Interviewer: The target is a putative vgr-related protein from Clostridia: MNELDKIKAGRFIKNNGRVLRTINILRYKYAKLTDTQYALDDMPENEMLDSVNYLTESEYIQLRDISSKTPATLADCEVDQLEAKLTDKGIKLLSGRLKDELVDI

The starting nanobody, numbered sequentially along its chain, is: EVQLVESGGGLVQPGGSLTLSCAASGFTVSDYDMAWYRQAPGKKRELVAAIEIRGIKYYMDSVKGRFTISRDNAKNSVYLQMNSLRAEDTAVYYCARNAKSPYGENSWGQGTLVTVSS

In silico complex, binder last:
């Protein structure tokens, strides 16, 4: 029980960092979530979306609708309609100026 | 001194293949996100592919499945394998070392010309 929970938590922590770094490849530009999914082809979609949700709620990334360029959520839009960009807080996390034990940078 | 030297460009028929190489000096390629950009005449320079420092690879839509970025840390080099080339791939290709800060400037190579024509 505890060992399985530790494995899942460790995977979530690694996934969070992988998703964040993938979005950051484009720097100031929004990265389509489908491009992130393509780059992380060994990550199940549900795990990627769990990480996207954590990173959004923690304000490390911001999501928007690709077509309208307006803020959006996973609750309101399909994955193929969404793009993400790092926030200033996400940049601080990547640079080590901010720490989050749930994100392996 | 940071240097990036591209090679491997040339003339190729549609459907052909080329391998571009980027030899880096003055820094270690595995410490940076490394990328290939291209610029066709009259167009803005665009990101083609990137390899992030922990090895995650990114590709622009039009090259997915046809191009592969890789690096060889022992040779301090980055490569772009280009397969199934099309006329619209004709451009000058640049190797870049992405700045660690999103506000910093990239380091660029001189470029290598790829021409895809019958």
């Amino acid at each position: 029980m505890n060992e399985l929970d530790k494995i899942k938590a460790g995977r979530f922590i690694k996934n969070n960092g992988r998703v964040l770094r993938t979005i950051n490849i484009l720097r100031y530009k929004y990265a389509k979530l489908t491009d992130t999914q393509y780059a992380l082809d060994d990550m199940p979609e549900n795990e990627m979306l769990d990480s996207v949700n954590y990173l959004t709620e923690s304000e490390y990334i911001q999501l928007r609708d690709i077509s309208s360029k307006t803020p959006a959520t996973l609750a309101d839009c399909e994955v193929d309609q969404l793009e993400a960009k790092l926030t200033d807080k996400g940049i601080k996390l990547l640079s080590g100026r901010l720490k989050d034990e749930l994100v392996d940078i | 001194e940071v240097q990036l030297v591209e090679s491997g460009g040339g003339l190729v028929q549609p459907g052909g293949s080329l391998t571009l190489s980027c030899a880096a000096s003055g820094f270690t390629v595995s410490d940076y996100d490394m990328a290939w950009y291209r610029q066709a005449p009259g167009k803005k320079r665009e990101l083609v592919a990137a390899i992030e420092i922990r090895g995650i690879k990114y590709y622009m839509d039009s090259v997915k499945g046809r191009f592969t970025i890789s690096r060889d840390n022992a040779k301090n080099s980055v490569y772009l394998q280009m397969n199934s080339l099309r006329a619209e791939d004709t451009a000058v290709y640049y190797c870049a070392r992405n700045a660690k800060s999103p506000y910093g400037e990239n380091s660029w190579g001189q470029g290598t010309l790829v021409t895809v024509s019958s």

Designer: Every structure and outcome here is a computed prediction, with no experimental confirmation.

Interviewer: Consider Y103S, in the binder's CDR3. Does it raise, lower or preserve predicted binding?

Designer: It lowers it. Y103 hydrogen-bonds to target Y28 through the backbone, and with serine the binder has no reliable placement. Serine keeps the same backbone atoms, so the ring may help shape the loop. The start remains the working design.

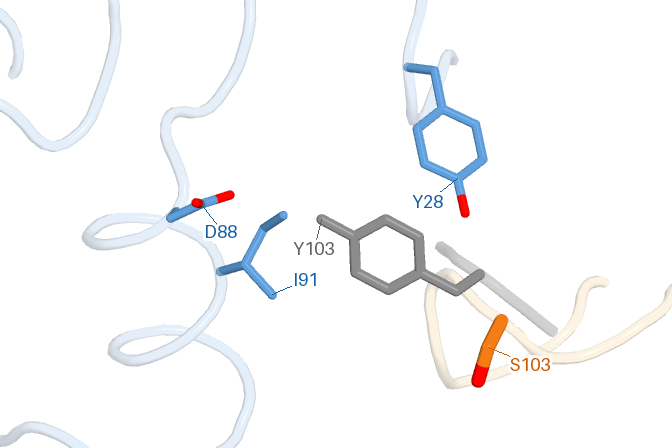
Y103S overlaid on the earlier pose, with the old side chain gray, the new one orange, and target Y28, D88 and I91 blue. Here and below, any dashes link polar atoms that lie close in one sampled model; the description keeps to bonds found in a majority of the models.

Interviewer: My colleague thinks K57M, in CDR2, binds more poorly than the working design. Do the predictions agree?

Designer: Yes, far more poorly. K57 only grazes target A39, yet methionine leaves the binding arrangement uncertain. So small a contact doesn't explain the loss. Lysine stays.

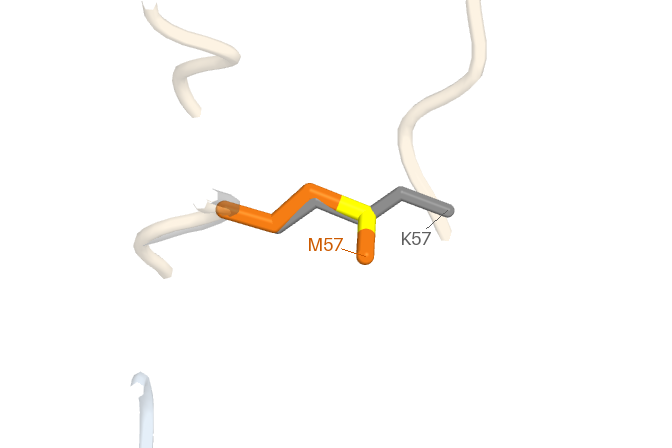
K57M overlaid on the earlier pose, with no target residue close enough to draw.

Interviewer: Does I53Y, in CDR2, bind less or more avidly than the working design?

Designer: Far more avidly, as modelled. Isoleucine makes no consistent contact, whereas tyrosine rests against R21 on a target helix, plausibly because a flat ring suits arginine's flat, charged end. Binder R54 also gains packing against target I105, while binder Y103 loses its backbone bond to target Y28. I53Y enters the working design.

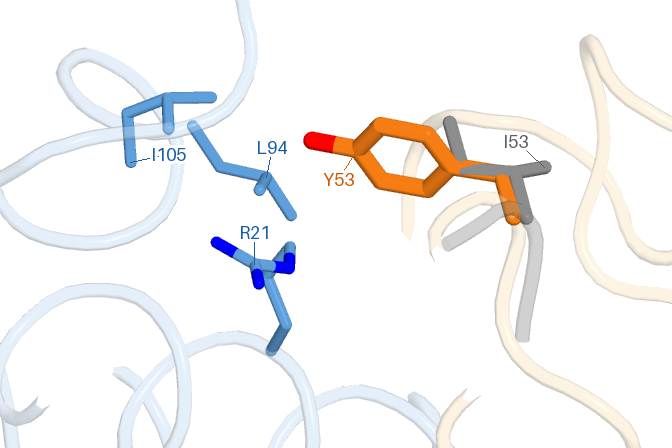
I53Y with target R21, L94 and I105.

Interviewer: Consider Y53D at that same position. What happens to predicted binding?

Designer: It falls sharply. The ring that lay against target R21 is gone, and no dependable pose emerges. Aspartate might seem a natural partner for arginine, but its charge apparently cannot replace a broad packing surface. Tyrosine stays.

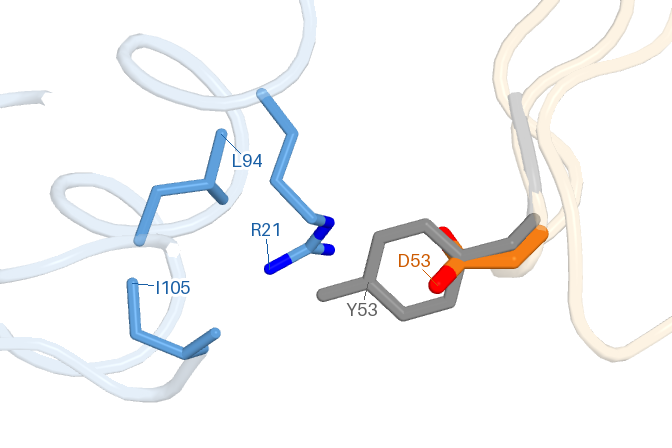
Y53D overlaid on the earlier pose, with target R21, L94 and I105.

Interviewer: Is my colleague right that E52Y, in CDR2, binds more strongly?

Designer: No, it is predicted to bind far more weakly. E52 forms a salt bridge with target R21 and packs against both R21 and I25. With tyrosine, the placement becomes unreliable. The arginine seems to need a negative partner here, even though it welcomes a ring next door. E52 is kept.

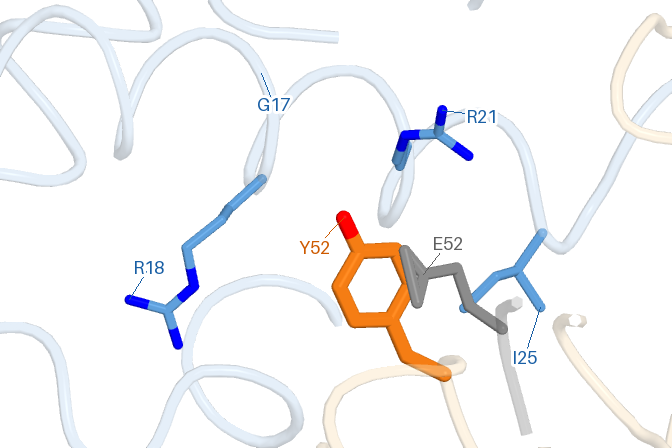
E52Y with target G17, R18, R21 and I25.

Interviewer: Would Y53P bind less or more avidly than the working design?

Designer: Far less avidly, by prediction. Tyrosine's contact with target R21 gives way to an uncertain complex. Proline offers no aromatic face and restricts the backbone, so it may also distort CDR2. The swap is dropped.

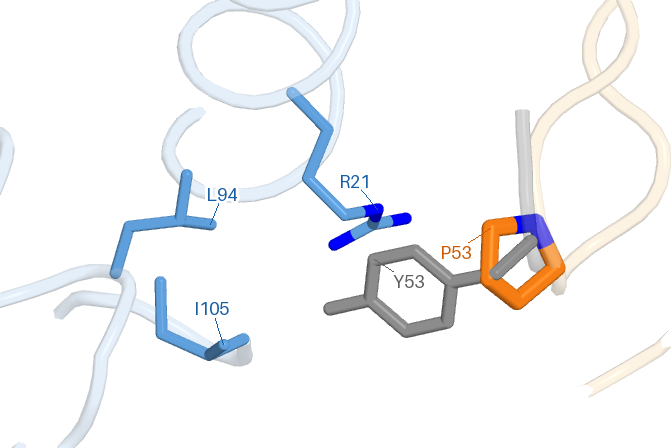
Y53P overlaid on the earlier pose, with target R21, L94 and I105.

Interviewer: Take Y59A, also in CDR2. Does computed binding rise, fall or hold?

Designer: It falls a long way. Y59 merely brushes target Y38, but the alanine variant cannot be placed with confidence. The contacts don't account for that, though the ring may support the nanobody's own structure. Y59 stays.

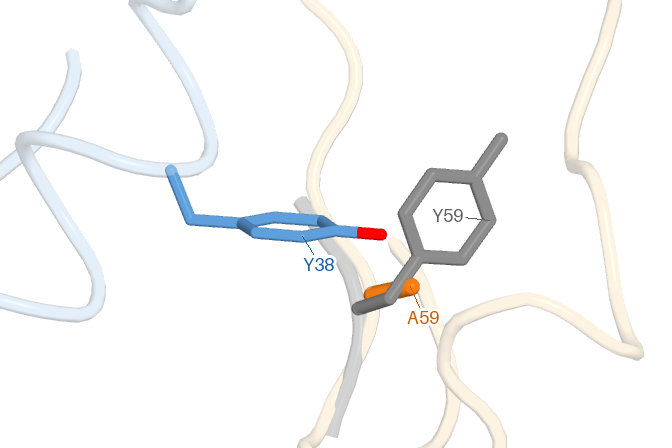
Y59A overlaid on the earlier pose, with target Y38.

Interviewer: My colleague expects E52D to bind more poorly. Is that so?

Designer: Yes, predicted binding is much weaker. Glutamate pairs with target R21 and lies against I25, while aspartate yields no trustworthy pose. It has the same charge but is one carbon shorter, which suggests that reach matters as well as charge. Glutamate remains.

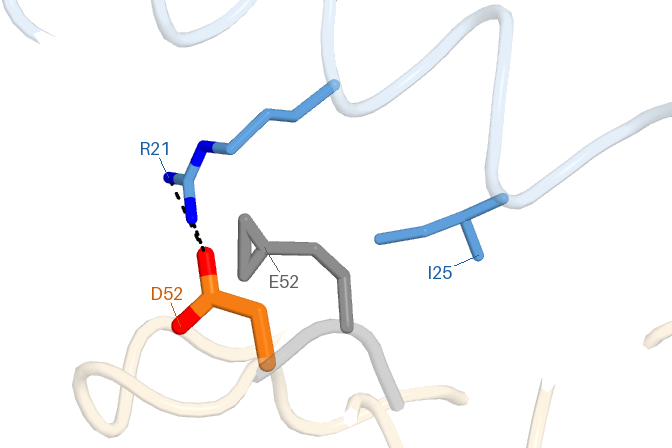
E52D with target R21 and I25.

Interviewer: Does Y58N, in CDR2, make the binder less or more avid?

Designer: Much less avid, as computed. Y58 lies across target I25, L26 and D35, all in helices, and hydrogen-bonds to D35. Asparagine leaves the pose unresolved. It can form hydrogen bonds, but is probably too small and polar to cover the two hydrophobic residues. Y58 is retained.

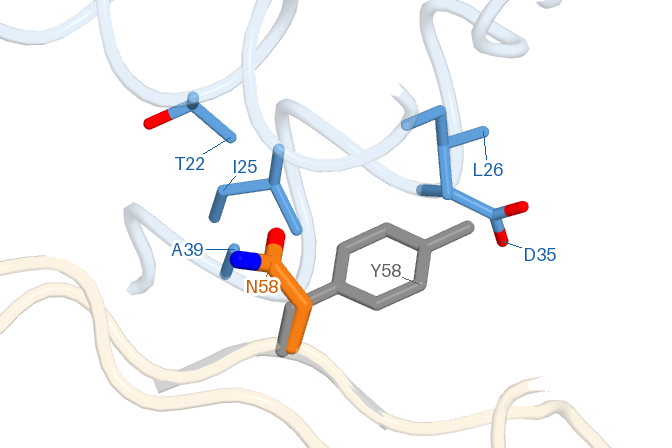
Y58N overlaid on the earlier pose, with target T22, I25, L26, D35 and A39.

Interviewer: Consider I56Q, in the same loop. Does it raise, lower or preserve modelled binding?

Designer: It lowers it greatly. Isoleucine nestles against target R18 and L40. Glutamine keeps the L40 contact and hydrogen-bonds to target R18 and the backbone of A39. Elsewhere, binder Y53 meets target L94, and binder G65 gains a backbone bond to target Y38.

However, binder R54 loses its packing against target I105, and binder D61 its salt bridge to target K32. The new polar contacts apparently don't repay the disturbed fit, so I56 stays.

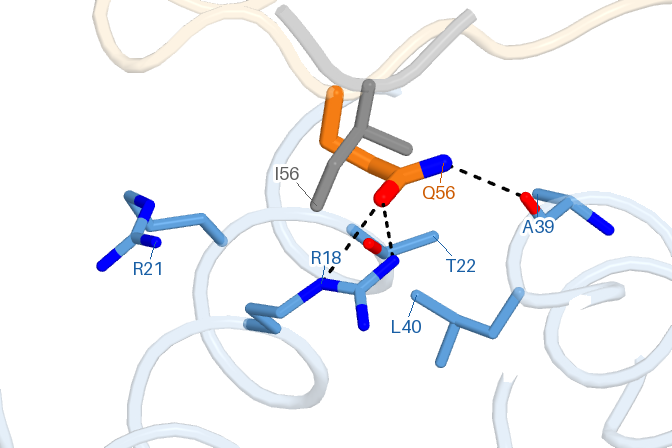
I56Q with target R18, R21, T22, A39 and L40.

Interviewer: Is it true, as my colleague thinks, that N98L in CDR3 leaves binding about the same?

Designer: No, it is expected to bind far more poorly. N98 sits against R27 in a target loop, and leucine gives no convincing arrangement. A polar amide may suit that charged neighbour better than a hydrocarbon does. Asparagine is kept.

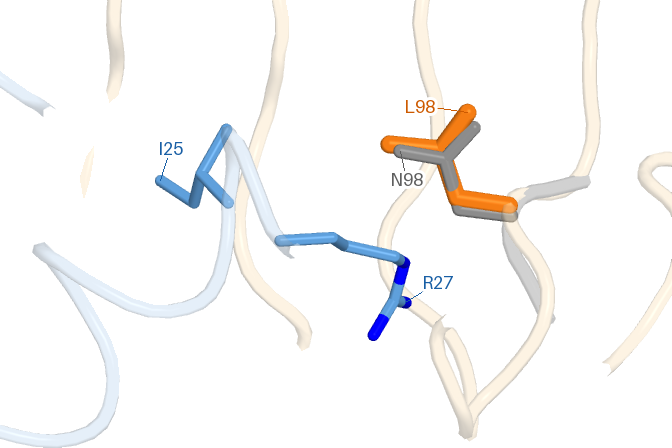
N98L with target I25 and R27.

Interviewer: Does D33N, in CDR1, bind less or more avidly than the working design?

Designer: More avidly, in the prediction. Aspartate lightly touches target N24 and I25, and asparagine only skims N24, so the contacts don't explain the gain. Removing a charge that has no partner on the target may make this spot easier to shield from water. D33N joins I53Y in the working design.

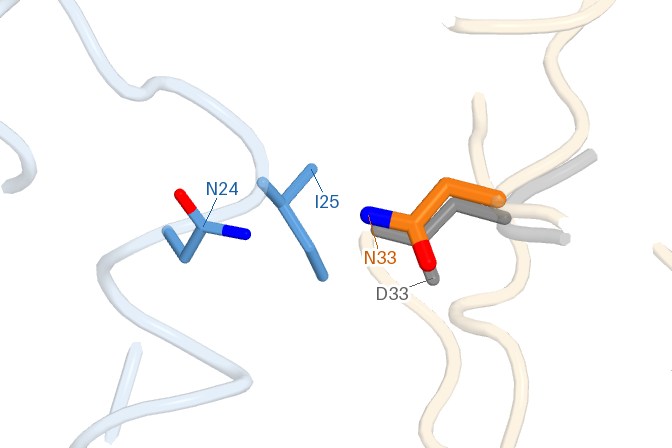
D33N with target N24 and I25.

Interviewer: Consider Y53R on that background. Which way does predicted binding go?

Designer: Steeply down. Tyrosine's packing against target R21 is replaced by a positive charge close to that same arginine. Repulsion probably compounds the loss of the ring. Tyrosine stays.

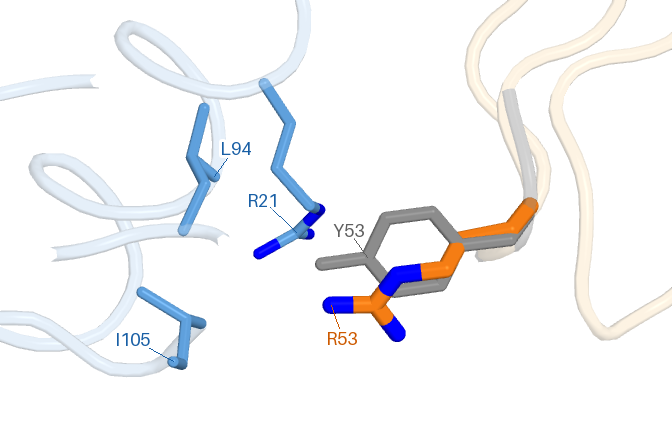
Y53R with target R21, L94 and I105.

Interviewer: My colleague suspects Y53L binds more poorly than the working design. Does it?

Designer: Yes, far more poorly in the model. Unlike tyrosine, leucine holds no lasting contact with target R21 or its neighbours. A new hydrogen bond from binder N106 to target R27 doesn't compensate. Together with the original isoleucine, this suggests that hydrophobicity alone is insufficient here. Y53 remains.

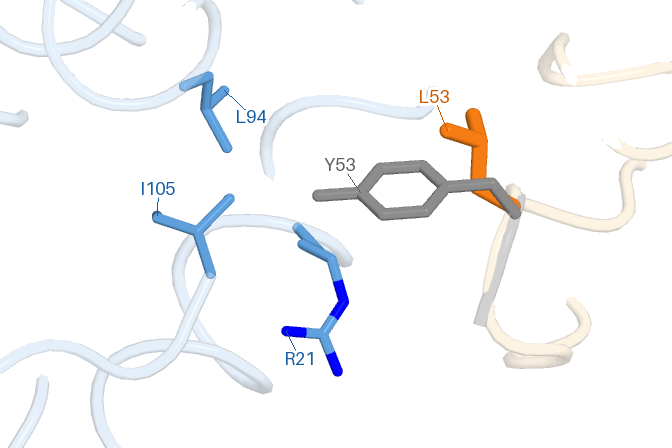
Y53L with target R21, L94 and I105.

Interviewer: Would I56V bind less or more avidly?

Designer: Far less avidly, as predicted. Valine keeps isoleucine's contact with target L40 but touches T22 in place of R18, and binder N106 again bonds to target R27. Valine is just one carbon smaller, so this site seems to demand a particular size and shape as well as a nonpolar side chain. Isoleucine is kept.

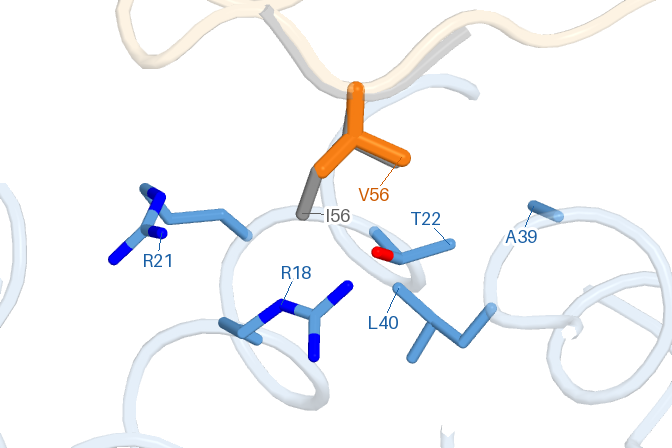
I56V with target R18, R21, T22, A39 and L40.

Interviewer: Consider Y58V. Does it raise, lower or preserve computed binding?

Designer: It lowers it. Tyrosine spans target I25, L26 and D35, whereas valine reaches only I25. The penalty is milder than with asparagine, perhaps because some hydrophobic contact survives, although that swap came before D33N. Y58 stays.

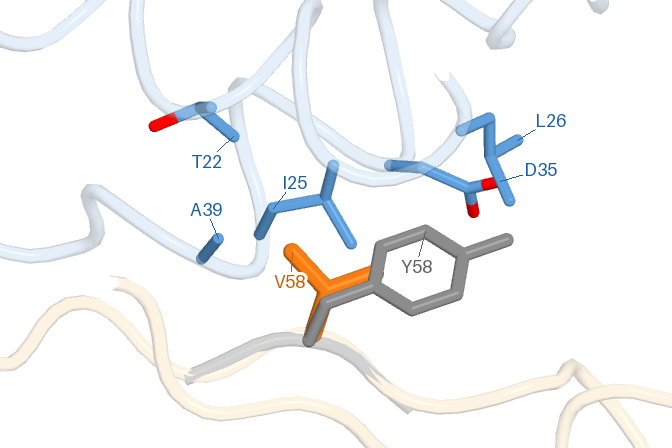
Y58V with target T22, I25, L26, D35 and A39.

Interviewer: Which design ranks best overall?

Designer: The one carrying I53Y and D33N. It has a confidently modelled interface and is predicted to bind far better than the start: EVQLVESGGGLVQPGGSLTLSCAASGFTVSDYNMAWYRQAPGKKRELVAAIEYRGIKYYMDSVKGRFTISRDNAKNSVYLQMNSLRAEDTAVYYCARNAKSPYGENSWGQGTLVTVSS

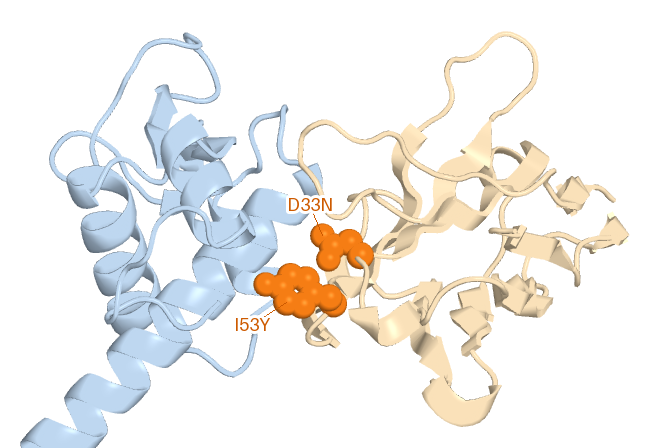
The whole final complex, with the target pale blue, the binder pale orange, and the side chains changed by D33N and I53Y as orange spheres.

Interviewer: What does this target want from a binder?

Designer: The predictions favor an interface centred on CDR2. Around target R21, they favor glutamate at binder position 52 for charge and reach, and tyrosine at 53 for its flat ring. Isoleucine at 56 fits against target R18 and L40, and tyrosine at 58 covers target I25, L26 and D35.

They also favor neutral asparagine at binder position 33, and keeping K57, Y59, N98 and Y103, even where direct contact is slight or absent. Binder R54, D61 and K64 form salt bridges with target D104, K32 and D35 respectively, while binder A99 and P102 make backbone bonds to target R27 and Y28, though no swap tests those five positions.

The changes to avoid are shortening or neutralizing the acid at 52, putting a charged residue, an aliphatic one or proline at 53, and using smaller or more polar side chains at 56 and 58. Even conservative swaps such as E52D and I56V carry a large predicted cost.